An asparagine in a loop just beyond a helix marked this site on cystatin-B, a cysteine protease inhibitor, here from a sea bream (Sparidae). The binder was a nanobody, numbered sequentially along its chain. All structures and binding effects described here were inferred by computation, and none was observed experimentally.

Target sequence: MTEPKTMEGKPGGWSETRDADKETQWICDQVRSLVQRKTNKIYQEYRAVKYRSQVVAGTNYLLKVCVGGPSYIHLLVYQALPCYEGQLRLSGVQENKTQDEPLYPFVN

Starting nanobody: QVQLQESGGGLVQPGGSLRLSCSASGSDFSKLYMGWYRQALGKQRELVANINTSGSTFYIDSVKGRFTISRDNAKNMVYLQMNSLKPEDTAVYFCNAFERGGFIGGGGSDYWGQGTQVTVSS

Predicted structure:
Amino acid sequence: MTEPKTMEGKPGGWSETRDADKETQWICDQVRSLVQRKTNKIYQEYRAVKYRSQVVAGTNYLLKVCVGGPSYIHLLVYQALPCYEGQLRLSGVQENKTQDEPLYPFVN
Amino acid sequence: QVQLQESGGGLVQPGGSLRLSCSASGSDFSKLYMGWYRQALGKQRELVANINTSGSTFYIDSVKGRFTISRDNAKNMVYLQMNSLKPEDTAVYFCNAFERGGFIGGGGSDYWGQGTQVTVSS
């Protein structure tokens, strides 16, 4: 299931791609209204499917979200450390992604 | 600058209805992403409903089936029809306009009205 070579938790390094779980869906849900206003779209389907994470001063999440059958978007979301109450910031959105398209870090 | 003015708030009994209106000026209304938010005493401001530039709508679960957001681009108006009101709907309601800053990643600007009080008392 998981790739045998990831060094999750290493500063500056991105984890291998993983299946989404309840926590990653919750993160996507918290930023959903920001995503929709930024893209000017109201999604009928909005389901996290894959993610990668990167330890910084906090955590960056790179998330693949299914937004309607063959259509996906990638989200970049920053979560602050617990001492800043883990506040979330939507850092970027990439539209028009496919199911098999890899999660590449991006600057938006 | 976008300027927003709400109206239609008031006191109503549970099960009643209210219609909030918001007029927008100062920008091309047809390009604004519009929304209604609310803030109950002692709580954070929360989304109620959004409407995109093409008229597609999004609602939070607690208001689905009871509230309807709509827009009239000819009159530069956005509306919130609130039916079957409950005490839990008591809050200050804010009109929001979001003006996108061009390409994705270019940011955007939020504009807010002054708010209108809705009180649902038993």
């Amino acid at each position: 299931m998981t790739e045998p070579k990831t060094m999750e938790g290493k500063p500056g390094g991105w984890s291998e791609t993983r299946d989404a779980d309840k926590e990653t869906q919750w993160i996507c849900d918290q930023v959903r209204s920001l995503v929709q206003r930024k893209t000017n779209k109201i999604y009928q389907e909005y389901r996290a499917v894959k993610y990668r994470s990167q330890v910084v001063a906090g955590t960056n999440y790179l998330l693949k979200v299914c937004v309607g059958g063959p259509s996906y978007i990638h989200l970049l979301v920053y979560q602050a450390l617990p001492c800043y109450e883990g506040q979330l910031r939507l850092s970027g959105v990439q539209e028009n992604k496919t199911q098999d398209e890899p999660l590449y870090p991006f600057v938006n | 600058q976008v300027q927003l003015q709400e109206s239609g708030g008031g006191l109503v009994q549970p099960g009643g209805s209210l219609r909030l209106s918001c007029s927008a000026s100062g920008s091309d209304f047809s390009k604004l992403y519009m929304g209604w938010y609310r803030q109950a005493l002692g709580k954070q401001r929360e989304l109620v409903a959004n409407i995109n530039t093409s008229g597609s709508t999004f609602y939070i679960d607690s208001v689905k089936g009871r509230f309807t957001i709509s827009r009239d681009n000819a009159k530069n108006m956005v509306y919130l029809q609130m039916n079957s009101l409950k005490p839990e709907d008591t809050a200050v309601y804010f009109c929001n306009a979001f003006e996108r800053g061009g390409f994705i990643g270019g940011g955007g600007s939020d504009y807010w009205g002054q708010g209108t009080q809705v009180t649902v008392s038993s």

That asparagine, target Asn40, met the binder's Tyr33 in CDR1, Asn52 and Thr53 in CDR2, and Arg100 in CDR3. Nearby, target Ile42 offered a hydrophobic surface, while the helix presented Arg37, which formed a salt bridge with binder Asp110. The starting nanobody served as the first working design.

## Gly107Trp

Binder Gly107, in CDR3, only grazed target Lys38. With tryptophan there, predicted binding was far weaker. The mutant could not be placed reliably on the target, and the loss of so faint a contact did not explain why.

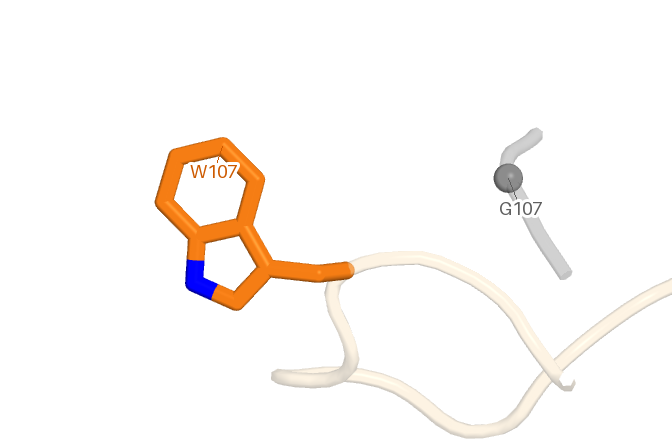
Gly107Trp laid onto the earlier pose, with the old residue gray and the new orange; target residues, blue in close-ups, are too distant to appear. Dashes in these pictures mark polar contacts in a single prediction; the text goes by what most predictions agree on, which may be fewer bonds.

## Asn52Arg + Thr53Arg + Phe58Trp

In the binder's CDR2, Asn52 and Thr53 hydrogen-bonded to target Asn40, Asn52 also leaned on Ile42, and Phe58 lay against Arg32 and Ile42. The three replacements together were expected to reduce affinity greatly. No dependable pose emerged. Larger side chains may have crowded a close-fitting patch, though none could be blamed individually.

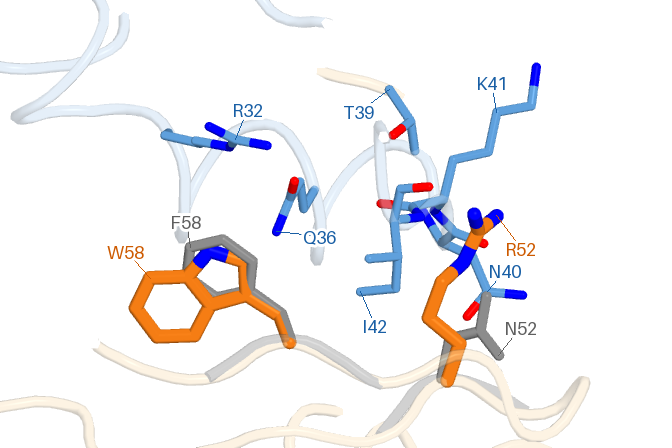
Asn52Arg and Phe58Trp laid onto the earlier pose, near target Arg32, Gln36, Asn40 and Ile42.

## Gly105Leu

Binder Gly105 brushed target Lys38 and Asn108 from CDR3. Leucine made predicted binding much weaker. The mutant's position on the target was uncertain, leaving no contacts to interpret. Glycine permits unusual backbone angles, so this version of the loop may have relied on its flexibility.

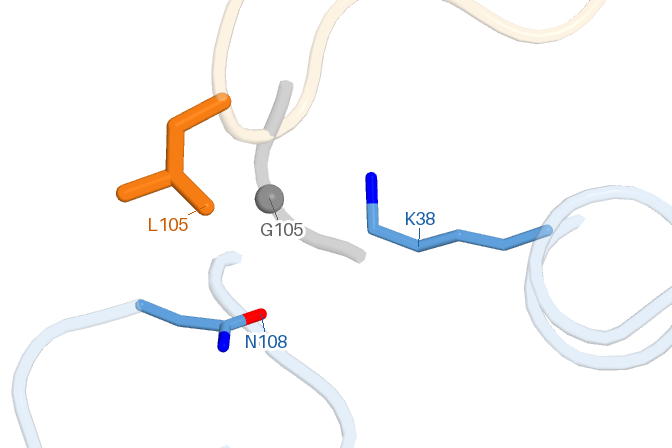
Gly105Leu laid onto the earlier pose, beside target Lys38 and Asn108.

## Gly105Trp

The same binder glycine, at the fringe of target Lys38 and Asn108, next became tryptophan. A large reduction in affinity was expected. Again no trustworthy complex was obtained, suggesting that this CDR3, as it then stood, accommodated neither aliphatic nor aromatic bulk here.

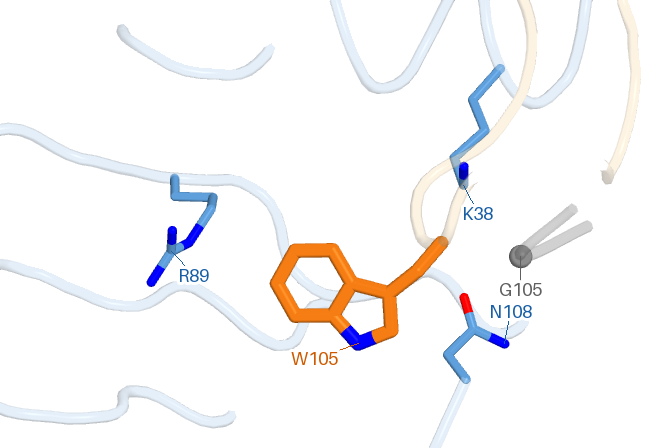
Gly105Trp laid onto the earlier pose, with target Lys38, Arg89 and Asn108.

## Thr53Pro

Binder Thr53 rested against target Asn40 and hydrogen-bonded to it through both backbone and side chain. Predicted binding was far weaker with proline. The mutant found no convincing pose. Proline lacks both a hydroxyl and a backbone NH, so it probably could not reproduce threonine's paired bonds.

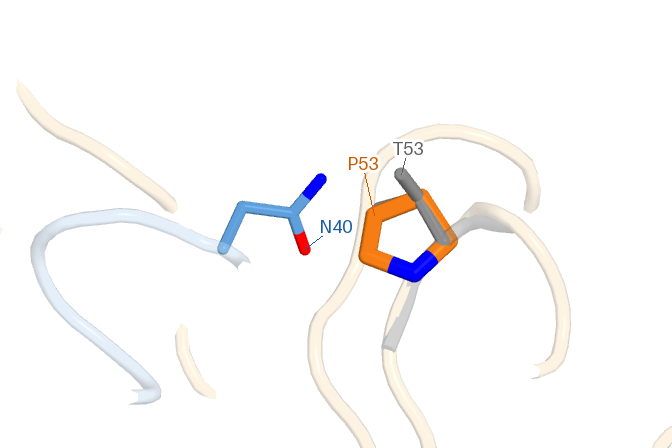
Thr53Pro laid onto the earlier pose, next to target Asn40.

## Phe98Asn

The ring of binder Phe98, in CDR3, lay against target Arg37. Asparagine in its place was expected to reduce affinity sharply. The resulting complex was too uncertain to read. An aromatic face suits arginine's flat, charged end, and a small amide probably could not supply that support.

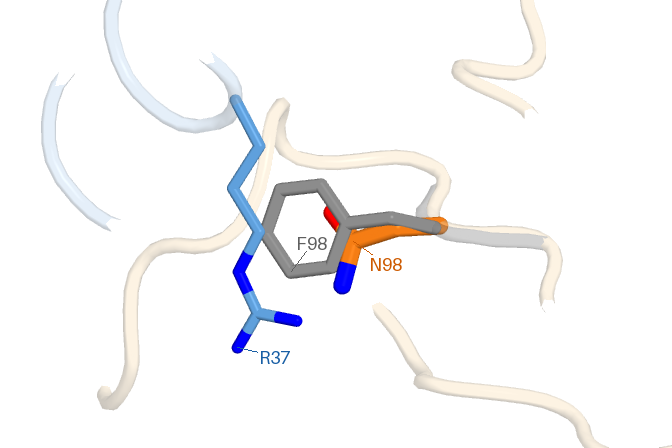
Phe98Asn laid onto the earlier pose, beside target Arg37.

## Ile104Phe

Binder Ile104, also in CDR3, made glancing contact with target Val93 and Asn108. Predicted binding was stronger with phenylalanine, and this mutant became the working design. The ring merely skimmed Asn108, so direct contacts did not account for the gain. An effect on loop shape was possible.

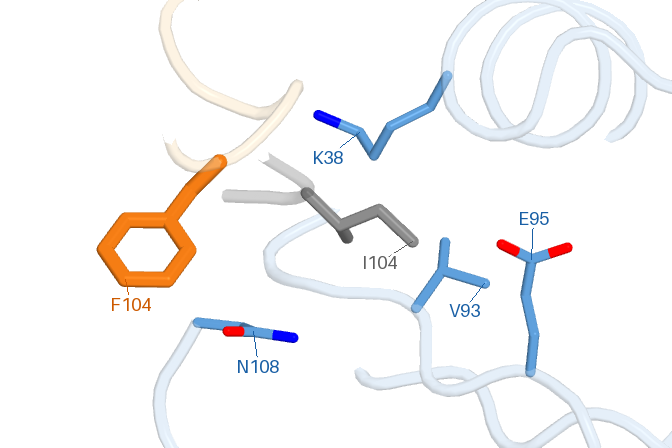
Ile104Phe with target Lys38, Val93, Glu95 and Asn108.

## Ser56Glu

In CDR2, binder Ser56 sat against target Ile42. Glutamate was expected to enhance affinity, and it joined Phe104 in the working design. It touched the same isoleucine and formed no new salt bridge. Its longer chain might have covered Ile42 better, or its charge might have suited this lysine- and arginine-rich site.

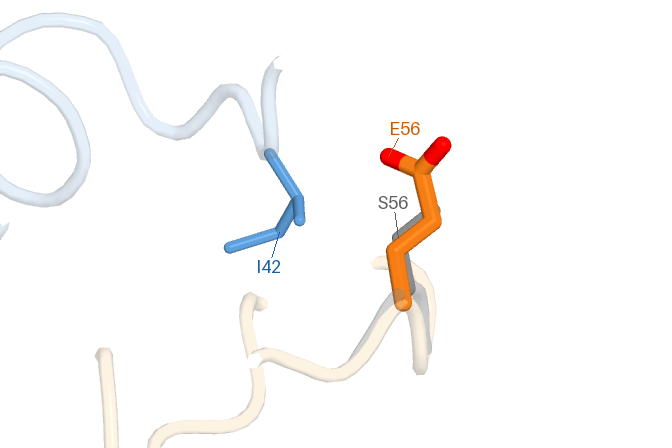
Ser56Glu against target Ile42.

## Gly105Leu with Phe104 and Glu56

Binder Gly105 now only brushed target Lys38. This time leucine left predicted binding essentially unchanged, and it was not kept. It made no lasting contact with the target. The contrast with the earlier leucine mutant suggested that tolerance depended on the surrounding sequence, perhaps on neighboring Phe104.

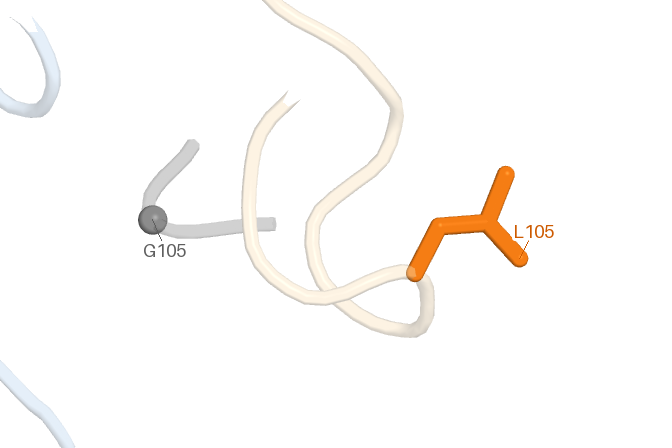
Gly105Leu, with the old binder laid onto the new pose and no target residue near enough to draw.

## Tyr33Val + Phe58Tyr + Gly106Thr

Binder Tyr33 spanned target Gln36, Arg37, Asn40 and Ile42, Phe58 lay on Arg32 and Ile42, and Gly106 grazed Lys38. Predicted binding was weaker for this combination, which was set aside.

Val33 reached only Arg37, Tyr58 kept both of its partners, and Thr106 had no steady contact. Binder Asn52 also lost touch with Ile42. Removing the broad ring at position 33 seemed the likeliest cause, although that replacement was not tested alone.

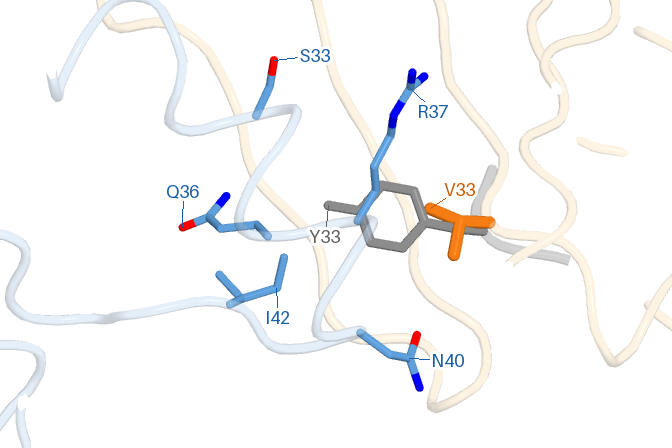
Tyr33Val with target Ser33, Gln36, Arg37, Asn40 and Ile42.

## Gly107Trp with Phe104 and Glu56

In the working design, binder Gly107 had no persistent target contact. Tryptophan was expected to leave affinity about the same, so glycine stayed. The indole did settle against target Lys38 and the strand residues Leu90, Ser91 and Gly92. This background evidently had room for it, though the added packing may have been offset by a cost to the loop.

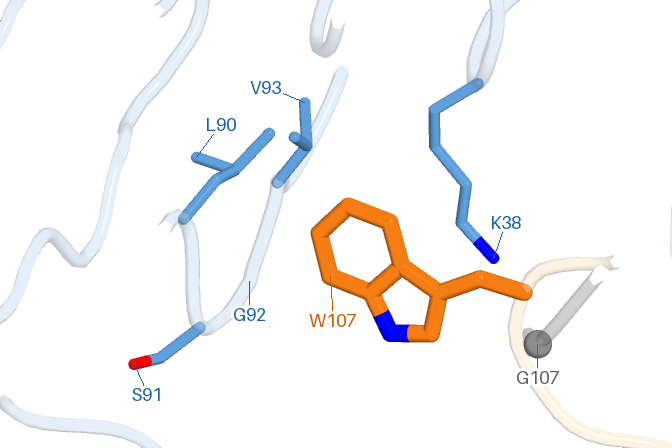
Gly107Trp with target Lys38, Leu90, Ser91, Gly92 and Val93.

## Thr53Gln

Glutamine replaced binder Thr53, which still held target Asn40 through backbone and side-chain hydrogen bonds. Predicted binding became far weaker. No reliable pose was found. Glutamine can donate and accept hydrogen bonds, but its polar end probably extended too far to substitute for threonine's hydroxyl.

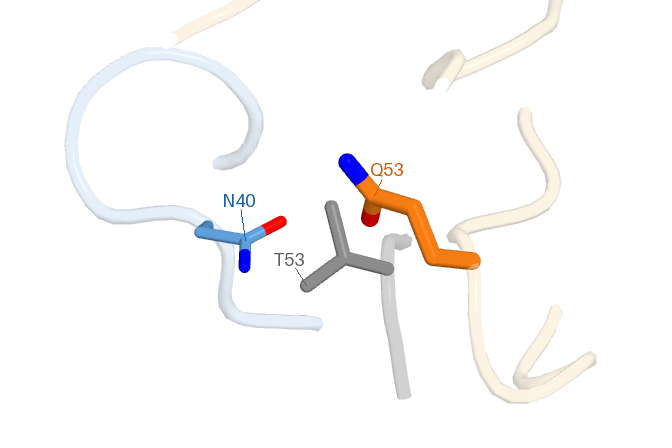
Thr53Gln near target Asn40.

## Phe58Glu

Binder Phe58 covered target Arg32 and Ile42. The expected effect of glutamate was a steep reduction in affinity. Glu58 gained a hydrogen bond to target Gln36 and kept Ile42, but lost Arg32 despite their opposite charges. Binder Tyr33 also slipped off Asn40. The ring's broad surface apparently mattered more than one extra polar bond.

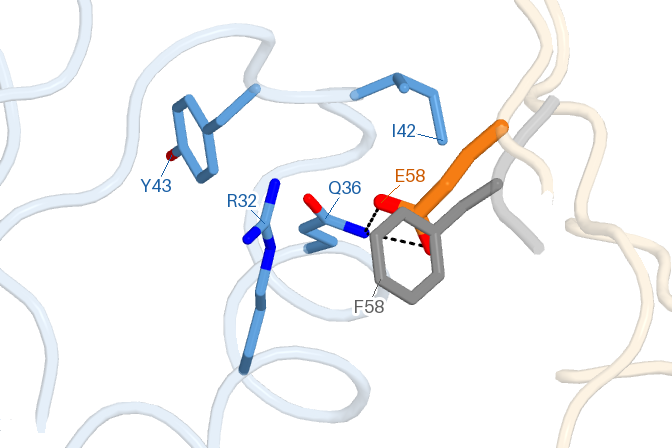
Phe58Glu with target Arg32, Gln36, Ile42 and Tyr43.

## Phe98Tyr + Phe104Arg + Gly107Trp

Binder Phe98 lay on target Arg37, while Phe104 and Gly107 had no steady target contacts. Together these CDR3 replacements gave stronger predicted binding, and all three entered the working design.

Tyr98 preserved the aromatic contact with Arg37, and Arg104 remained unengaged. Trp107 lay against target Lys38, Leu90, Ser91 and Gly92, and now also Asn108, to whose backbone it hydrogen-bonded. Because tryptophan alone had been neutral, the other replacements may have helped seat it or contributed independently. The credit belonged to the set.

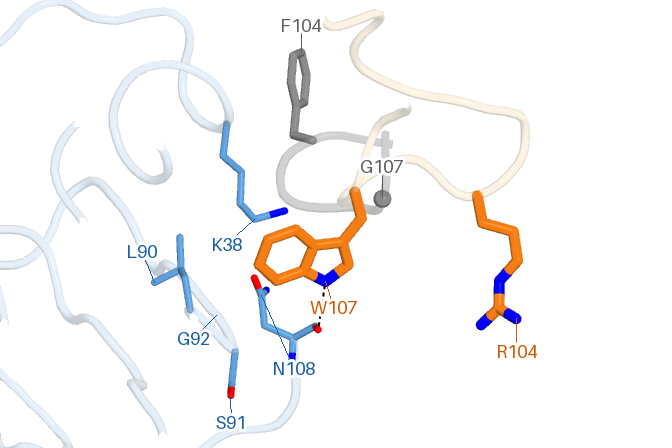
Gly107Trp and Phe104Arg with target Lys38, Leu90, Ser91, Gly92 and Asn108.

## Thr53Asp

Binder Thr53, with its packing and paired bonds to target Asn40, was exchanged for the similarly sized aspartate. This was expected to reduce affinity severely, and threonine stayed. Asp53 retained a side-chain hydrogen bond but lost the backbone bond and the packing, while binder Asn52 stopped packing against Asn40 and Ile42. Threonine's branched shape and hydroxyl probably positioned its neighbor as well as itself.

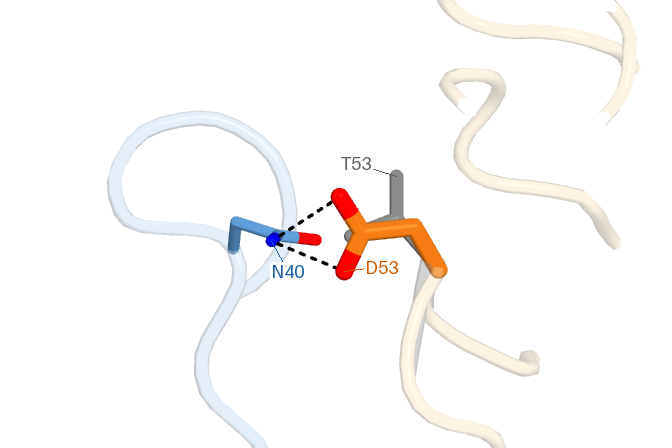
Thr53Asp beside target Asn40.

## Asn52Ser

Binder Asn52 hydrogen-bonded to the backbone of target Asn40 and nestled against that residue and Ile42. With serine, predicted binding was much weaker, so the working design was unchanged. Ser52 lost the bond and only skimmed both residues, probably because it was too short to reach as the amide had.

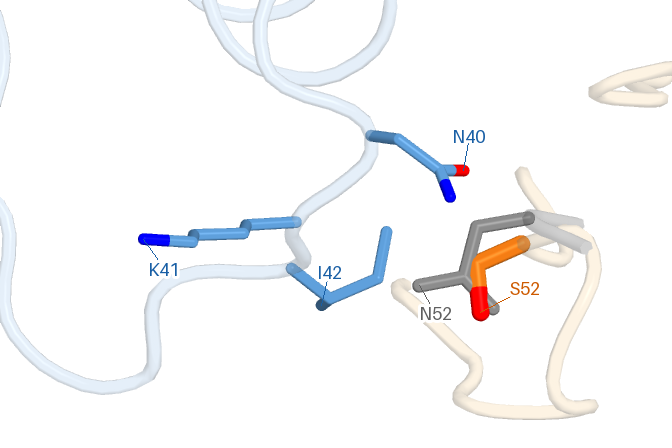
Asn52Ser with target Asn40, Lys41 and Ile42.

## What the predictions favored

The best design overall carried Ser56Glu + Phe98Tyr + Ile104Arg + Gly107Trp. Its predicted binding was far stronger than that of the starting nanobody, and its interface was modelled with confidence.

Final nanobody: QVQLQESGGGLVQPGGSLRLSCSASGSDFSKLYMGWYRQALGKQRELVANINTSGETFYIDSVKGRFTISRDNAKNMVYLQMNSLKPEDTAVYFCNAYERGGFRGGWGSDYWGQGTQVTVSS

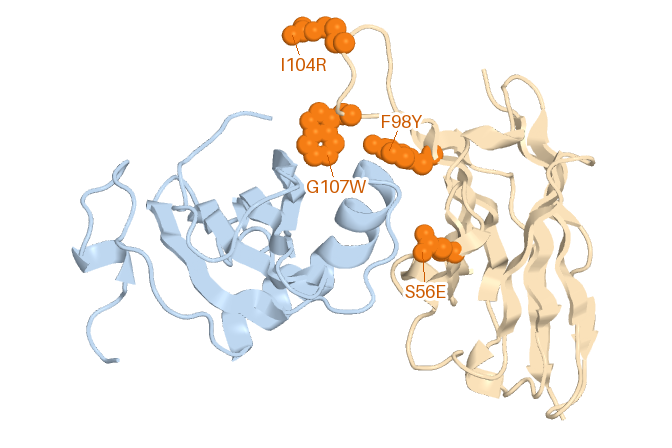
The whole final complex, with the target pale blue, the binder pale orange and side chains that differ from the start as orange spheres.

The predictions favored a precise polar fit around target Asn40, supplied by binder Asn52 and Thr53. Around it they favored aromatic rings: binder Tyr33 across the helix and loop, Phe58 over target Arg32 and Ile42, and a ring at binder position 98 against target Arg37. Binder Glu56 was preferred to serine beside target Ile42. Binder Asp110 kept its salt bridge to target Arg37, and Arg100 touched target Asn40 and bonded to the Lys38 backbone, though neither binder residue was varied.

At the edge, binder Trp107 extended the interface onto the target's strand and Asn108, but was favored only alongside Tyr98 and Arg104. Bulk in this glycine-rich stretch of CDR3 depended on context. The changes to avoid, by these predictions, were disturbing the Asn52 and Thr53 pair, even with other polar residues, and trading the interface rings for smaller or charged side chains.